Nanobody mutations against a Lokiarchaeota DUF211 protein

The starting design was a 118-residue nanobody (VHH) set against a DUF211 domain-containing protein from Candidatus Lokiarchaeota. All structures and binding outcomes were computed, not measured.

Target: MIRRLVLDILKPFDPEINIVATELINRCKNSNDVSVNITVYEVDKLTTTCKVIIEGTHLDYDEIQEILISMNCVIHSLDQVVAGSKLVEDIDTPLD

Starting nanobody: QVQLVESGGGLVQPGGSLRLSCVASGFTFSLYGNNWFRQAPGKEREFVAGVTGSESGAYYADSVKGRFTVSRDDAKNTVYLQMNSLKPEDTGVYYCKRFDIELLEELWGQGTQVTVSS

The predicted pose of the binder on its target:
């Protein structure tokens, strides 16, 4: 089972990231345990580049990709995946 | 070449209803979403509503939630905006927009005028 995805995406200016985040939460099959964080880190002429962090217990990458494509977004890269039936916790560990 | 053509605008009294259509020509767009924007005189275009691609899904500006509904008919390459309980502040030119992520281009229709006046 996939618990976290970190995506680098290309997004048009509309819809805004608050709508993108809300659509991801509401359209995933297990929507009540899905959380999303979207950060814009590059603004170009017609698009923004965003980092999307998605957490849950049974994430479906293909479903998430379809939701993003439906809003005219493209996944540039899949930067992190966390998978497993149990989280590996690193409680109180500072950044190395 | 892809074109978007809006229709269904008109003059309506407050509390009335209109249904706008946006017909796409040239390509099937069942995998991509479409957005509706509007522009009142002297104001910038503002987002109204959008419909997601191949699965049903809709998202709305707060000012129209509960009154407007988007839908699509992929067989006709058409997106609809059903506008109910119309108010004078809904007056403006309504535009259909698609963004082509592969070409990095915006595609806009010509717009259809909606006037809500008593």
């Amino acid at each position: 089972m996939i618990r976290r995805l970190v995506l680098d995406i290309l997004k048009p200016f509309d819809p805004e990231i608050n709508i993108v985040a809300t659509e991801l939460i509401n359209r995933c099959k297990n929507s009540n345990d899905v959380s999303v964080n979207i950060t814009v880190y590059e603004v170009d002429k017609l698009t923004t580049t965003c980092k999307v962090i998605i957490e849950g217990t049974h994430l479906d990458y293909d479903e998430i990709q379809e939701i993003l494509i439906s809003m005219n977004c493209v996944i540039h890269s899949l930067d992190q995946v966390v998978a497993g039936s149990k989280l590996v916790e690193d409680i109180d560990t500072p950044l190395d | 070449q892809v074109q978007l053509v809006e229709s269904g605008g008109g003059l309506v009294q407050p509390g009335g209803s209109l249904r706008l259509s946006c017909v796409a020509s040239g390509f099937t767009f069942s995998l991509y979403g479409n957005n509706w924007f509007r522009q009142a005189p002297g104001k910038e275009r503002e987002f109204v509503a959008g419909v997601t691609g191949s699965e049903s899904g809709a998202y709305y500006a707060d000012s129209v939630k509960g009154r407007f509904t988007v839908s699509r008919d992929d067989a006709k390459n058409t997106v609809y905006l059903q506008m109910n309980s119309l108010k004078p502040e809904d007056t403006g030119v309504y535009y259909c927009k698609r963004f082509d992520i592969e070409l990095l281009e915006e595609l806009w229709g010509q717009g259809t005028q909606v006037t809500v006046s008593s």

Numbering runs sequentially along each chain, without an antibody scheme. The nanobody's CDR1 and CDR2 met the target helix carrying Ser70, while CDR2 Tyr59 lay on target Pro15 and Ile19. In CDR3, Phe99 covered target Pro12, Leu46 and Thr47, Ile101 rested on target Leu10 and Val74, and Lys97 formed a salt bridge with target Asp14. Framework Phe37 and Phe47 touched target Asp14 and Ile19, respectively. Each round mutated the template, meaning the best design so far.

Round 1. Leucine 104 to tyrosine, in CDR3, was predicted to bind worse than the template. The leucine had only grazed target Leu10, Leu46 and Thr47, and the variant had no reliable placement. The ring may have been too bulky for this edge of the site.

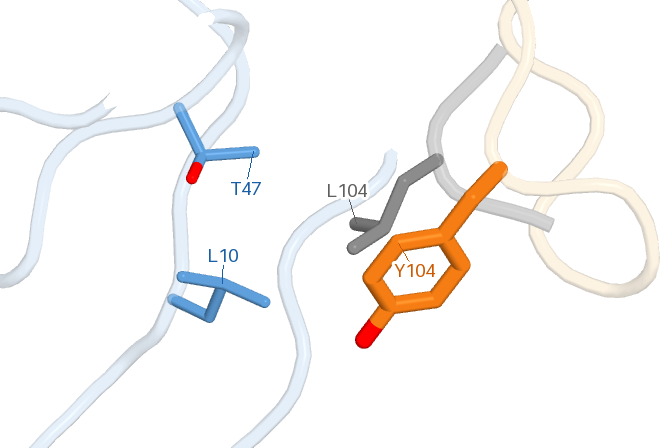
Leucine 104 to tyrosine, overlaid on the earlier pose near target Leu10 and Thr47, with the old side chain gray, the new one orange and target residues blue. These views use one predicted model apiece and draw its polar contacts as dashes; the description keeps to bonds found in a majority of the models.

Round 2. Lysine 97 to glutamine, in CDR3, made the predicted interaction far stronger. The salt bridge to target Asp14 disappeared, the glutamine kept no steady contact, and the nanobody's Phe47 replaced Phe37 against Asp14. These contacts do not explain the gain, though a partly buried charge can cost more than its salt bridge repays. The variant became the template.

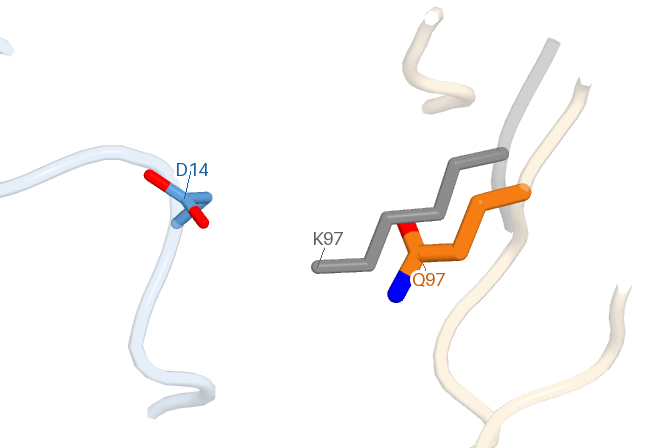
Lysine 97 to glutamine beside target Asp14.

Round 3. Glycine 57 to threonine, in CDR2, ranked higher for predicted binding and was kept. Glycine had hardly reached target Glu23, whereas threonine packed against it and formed a hydrogen bond. The nanobody's Glu55 also gained packing and a salt bridge with target Arg27. A small hydroxyl side chain seemed to suit this charged helix face.

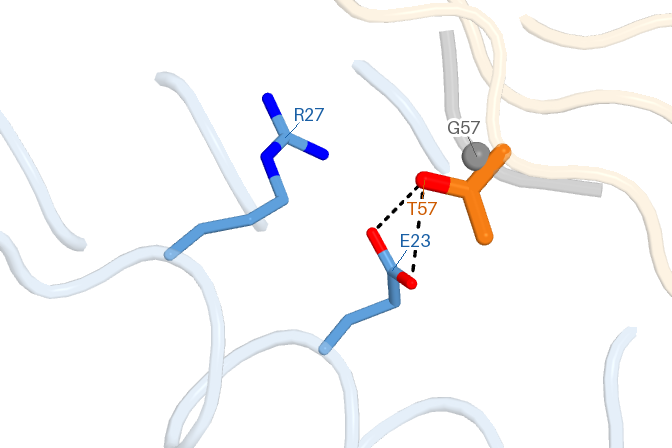
Glycine 57 to threonine with target Glu23 and Arg27.

Round 4. With serine 54 to asparagine, in CDR2, modelled recognition about equalled the template's. Serine had brushed target Arg27 and Ser70, and asparagine added only a glancing contact with target Glu66. Serine stayed.

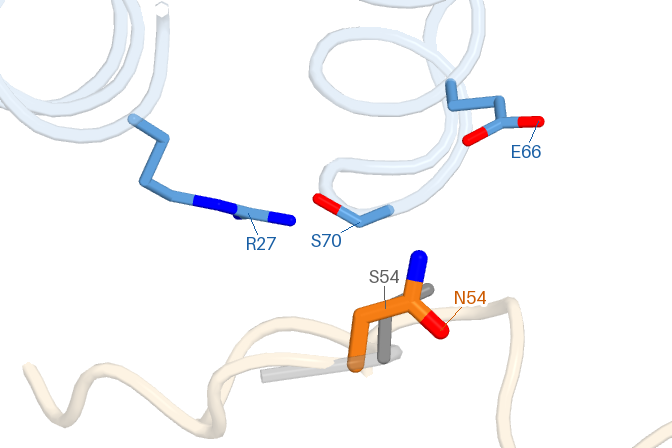
Serine 54 to asparagine near target Arg27, Glu66 and Ser70.

Round 5. Tyrosine 59 to proline, in CDR2, was judged far worse in predicted binding. The ring had lain on target Pro15 and Ile19, and without it no dependable pose emerged. Proline probably gave up that nonpolar cover and may also have distorted the backbone.

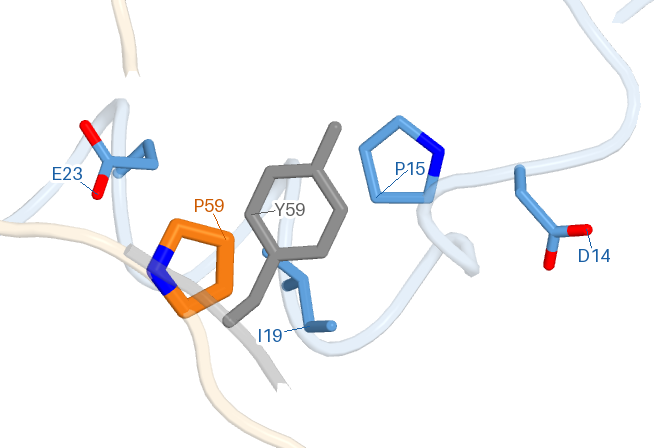
Tyrosine 59 to proline near target Pro15 and Ile19.

Round 6. Leucine 31 to tyrosine and tyrosine 32 to isoleucine in CDR1, with leucine 104 to valine, made the computed interaction far weaker. The variant could not be placed with confidence. Tyr32 had packed against target Ile69 and Asn72, while both leucines were peripheral. Losing its ring was a plausible cause, but was not isolated.

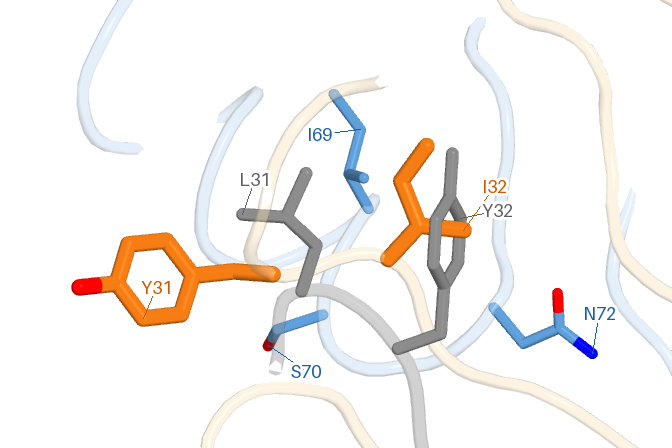
Tyrosine 32 to isoleucine and leucine 31 to tyrosine near target Ile69, Ser70 and Asn72.

Round 7. Serine 54 to histidine ranked below the template for predicted binding. Serine's light contacts with target Arg27 and Ser70 gave way to nothing steady, and the nanobody's Glu55 lost its salt bridge to Arg27. Since asparagine had been tolerated, the larger ring may have unsettled the loop.

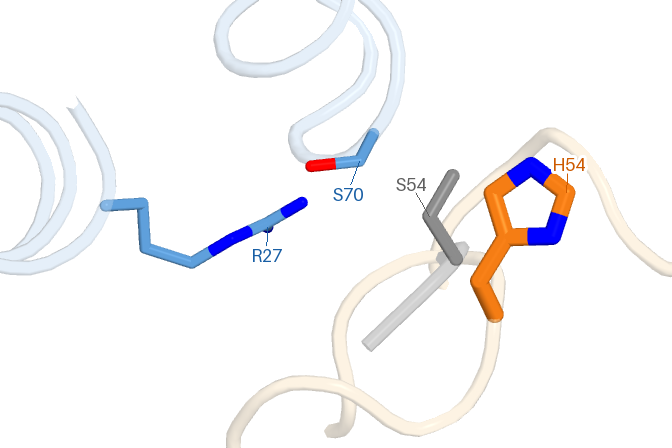
Serine 54 to histidine near target Arg27 and Ser70.

Round 8. With isoleucine 101 to leucine, in CDR3, predicted recognition was poorer. Isoleucine had packed against target Leu10, Lys11, Asn72, Cys73 and Val74, but leucine let go of Leu10 and Lys11. Nearby, the nanobody's Leu104 picked up target Leu10, while Phe99 left target Leu46 and replaced Tyr32 against Asn72. The isomers are similarly hydrophobic, so shape probably made the difference.

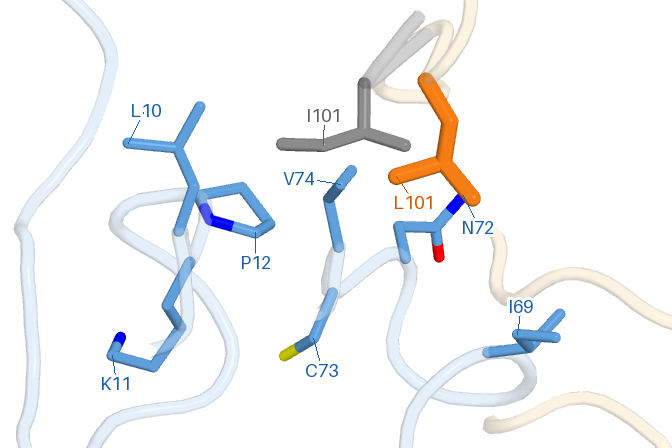
Isoleucine 101 to leucine among target Leu10, Lys11, Asn72, Cys73 and Val74.

Round 9. Tyrosine 59 to asparagine was predicted to bind far worse, and its pose was uncertain. Asparagine lacks proline's backbone restrictions, so the likelier common cause was losing the ring over target Pro15 and Ile19.

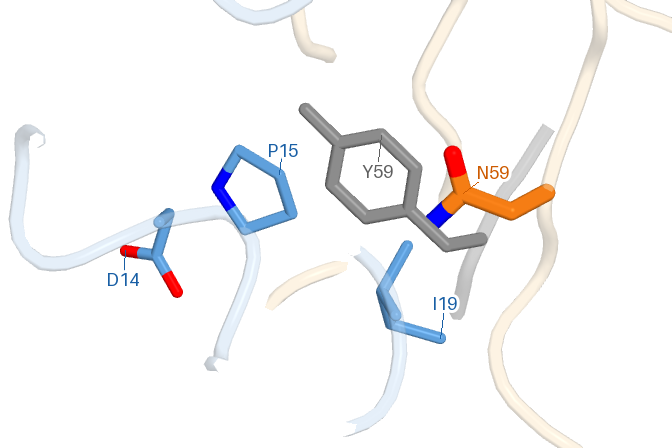
Tyrosine 59 to asparagine near target Asp14, Pro15 and Ile19.

Round 10. Tyrosine 32 to leucine, tyrosine 59 to phenylalanine and phenylalanine 99 to glycine greatly weakened the modelled interaction. No trustworthy pose remained. Phe99 had covered target Pro12, Leu46 and Thr47, which glycine could hardly do, and the Tyr32 ring was gone too. Whether phenylalanine alone would serve at position 59 remained unknown.

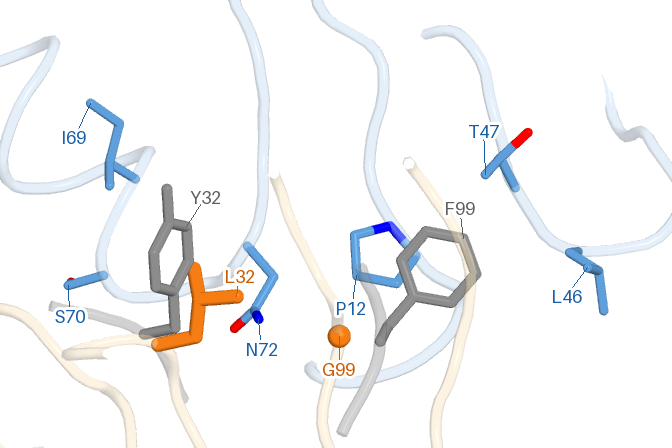
Phenylalanine 99 to glycine and tyrosine 32 to leucine, overlaid on the earlier pose near target Pro12, Leu46, Thr47 and Ile69.

Round 11. Glycine 53 to tyrosine in CDR2, with arginine 98 to proline and phenylalanine 99 to arginine in CDR3, ranked far lower for predicted binding. The variant had no credible placement. The backbones of Gly53 and Phe99 had hydrogen-bonded to target Ser70 and Asn72, respectively, while Arg98 only skimmed Asn72. Crowding at 53, a kink at 98 or a charge on the nonpolar patch under 99 could each have contributed.

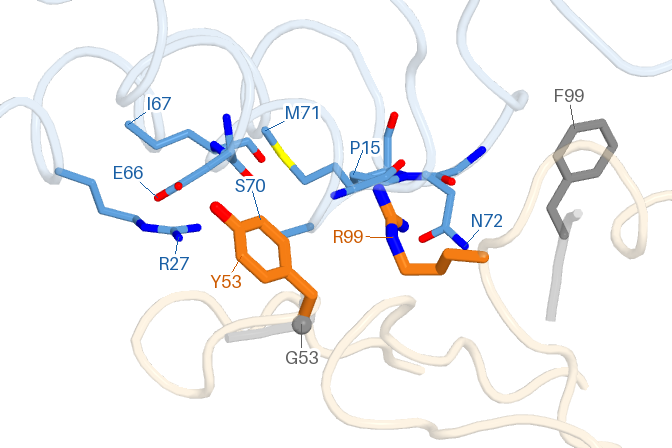
Phenylalanine 99 to arginine and glycine 53 to tyrosine, overlaid on the earlier pose near target Asp14, Ser70 and Asn72.

Round 12. With leucine 31 to tyrosine, tyrosine 32 to aspartate and, in CDR2, threonine 52 to serine, computed recognition was far poorer. The pose was again unresolved. Thr52 had rested on target Ser70 and Met71, and Tyr32 on target Ile69 and Asn72. Both mutations removed packing surface, but their effects could not be separated from each other or from position 31.

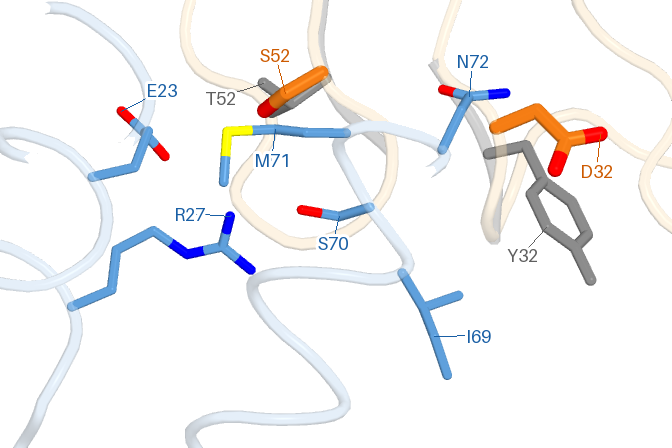
Threonine 52 to serine and tyrosine 32 to aspartate, overlaid on the earlier pose near target Ile69, Ser70, Met71 and Asn72.

Round 13. Glutamate 55 to tyrosine, in CDR2, was predicted to bind better and entered the template. The salt bridge with target Arg27 was lost, but the ring still packed on that arginine and also reached target Ile67 and Ser70. The nanobody's Thr57 gained a hydrogen bond to Arg27. Broader packing apparently outweighed the charge pair.

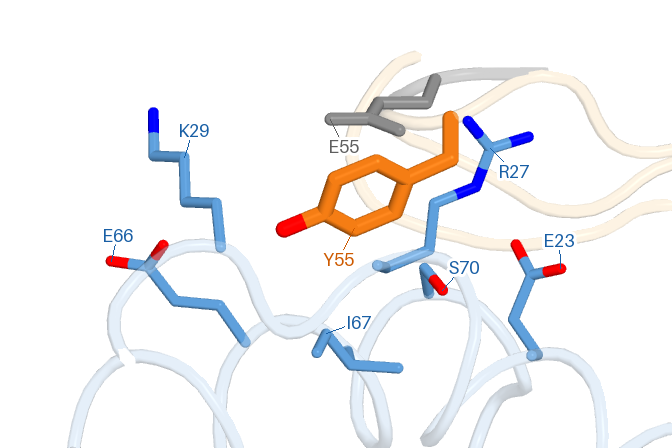
Glutamate 55 to tyrosine with target Arg27, Ile67 and Ser70.

Round 14. Phenylalanine 99 to tyrosine made the predicted interaction weaker. The residue kept its contact with target Pro12 and its backbone hydrogen bond to Asn72, but lost target Leu46 and Thr47. The added hydroxyl probably pushed the ring off that patch.

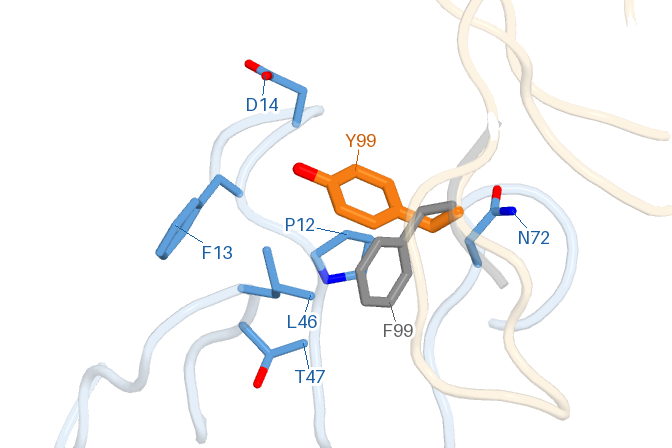
Phenylalanine 99 to tyrosine near target Pro12, Leu46, Thr47 and Asn72.

Round 15. Leucine 31 to lysine and glycine 33 to alanine in CDR1, with leucine 104 to glutamate, ranked higher for predicted binding. All were carried forward. Ala33 preserved the backbone hydrogen bonds to target Ser70 and Asn72 and added packing on target Met71. Glu104 settled against target Leu10, Lys31 stayed marginal, and the nanobody's Thr52 lost its packing on Ser70. The added packing may have helped, but no single mutation could be credited.

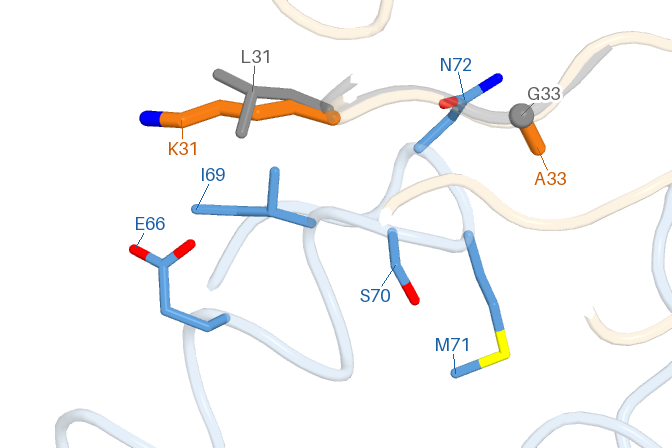
Glycine 33 to alanine and leucine 31 to lysine near target Ile69, Ser70, Met71 and Asn72.

Round 16. With lysine 31 to glutamate, tyrosine 55 to aspartate and isoleucine 101 to alanine, modelled recognition was poorer than the template's. Asp55 formed a salt bridge with target Arg27 but lost Ile67 and Ser70 and sat near the like-charged target Glu23. The nanobody's Thr57 lost its bond to Arg27, Ala101 retained only target Val74, and position 31 remained peripheral. Lost packing and repulsion may both have counted.

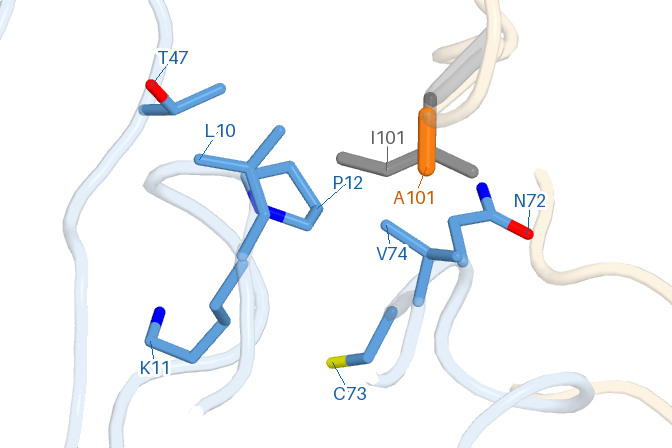
Isoleucine 101 to alanine near target Leu10, Lys11 and Val74.

The best design came from round 15, carrying Lys31, Ala33, Tyr55, Thr57, Gln97 and Glu104. It was predicted to bind far better than the start, with a confidently modelled interface.

Final nanobody: QVQLVESGGGLVQPGGSLRLSCVASGFTFSKYANNWFRQAPGKEREFVAGVTGSYSTAYYADSVKGRFTVSRDDAKNTVYLQMNSLKPEDTGVYYCQRFDIELEEELWGQGTQVTVSS

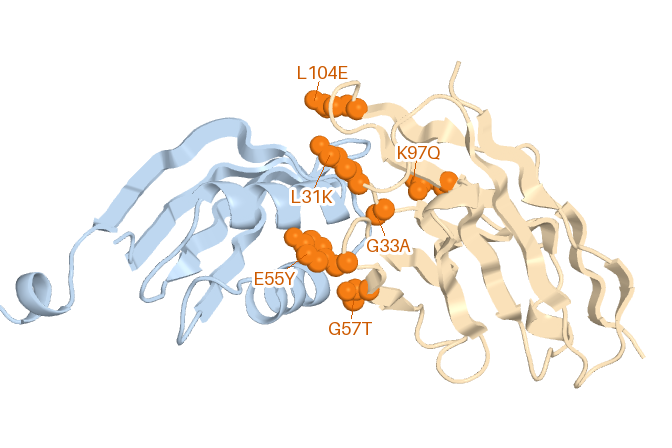
The final complex, with the target pale blue, the nanobody pale orange and side chains differing from the start as orange spheres.

The predictions favored closely fitted packing: binder Tyr59 over target Pro15 and Ile19, Phe99 over target Pro12, Leu46 and Thr47, and Ile101 between target Leu10 and Val74. Along the target's Ile69 to Asn72 stretch, they favored small binder residues at 33 and 53 making backbone hydrogen bonds, alongside Tyr32 and Thr52, although none of these was changed alone. The target's Glu23 and Arg27 face suited a small hydroxyl side chain at binder position 57 and an aromatic ring at 55.

The predictions argued against removing the ring at binder position 59, against even conservative swaps at 99 and 101, and against histidine at 54 or tyrosine at 104. Salt bridges were not worth keeping for their own sake, since neutral residues at both 97 and 55 were predicted to bind better than the charged ones they replaced.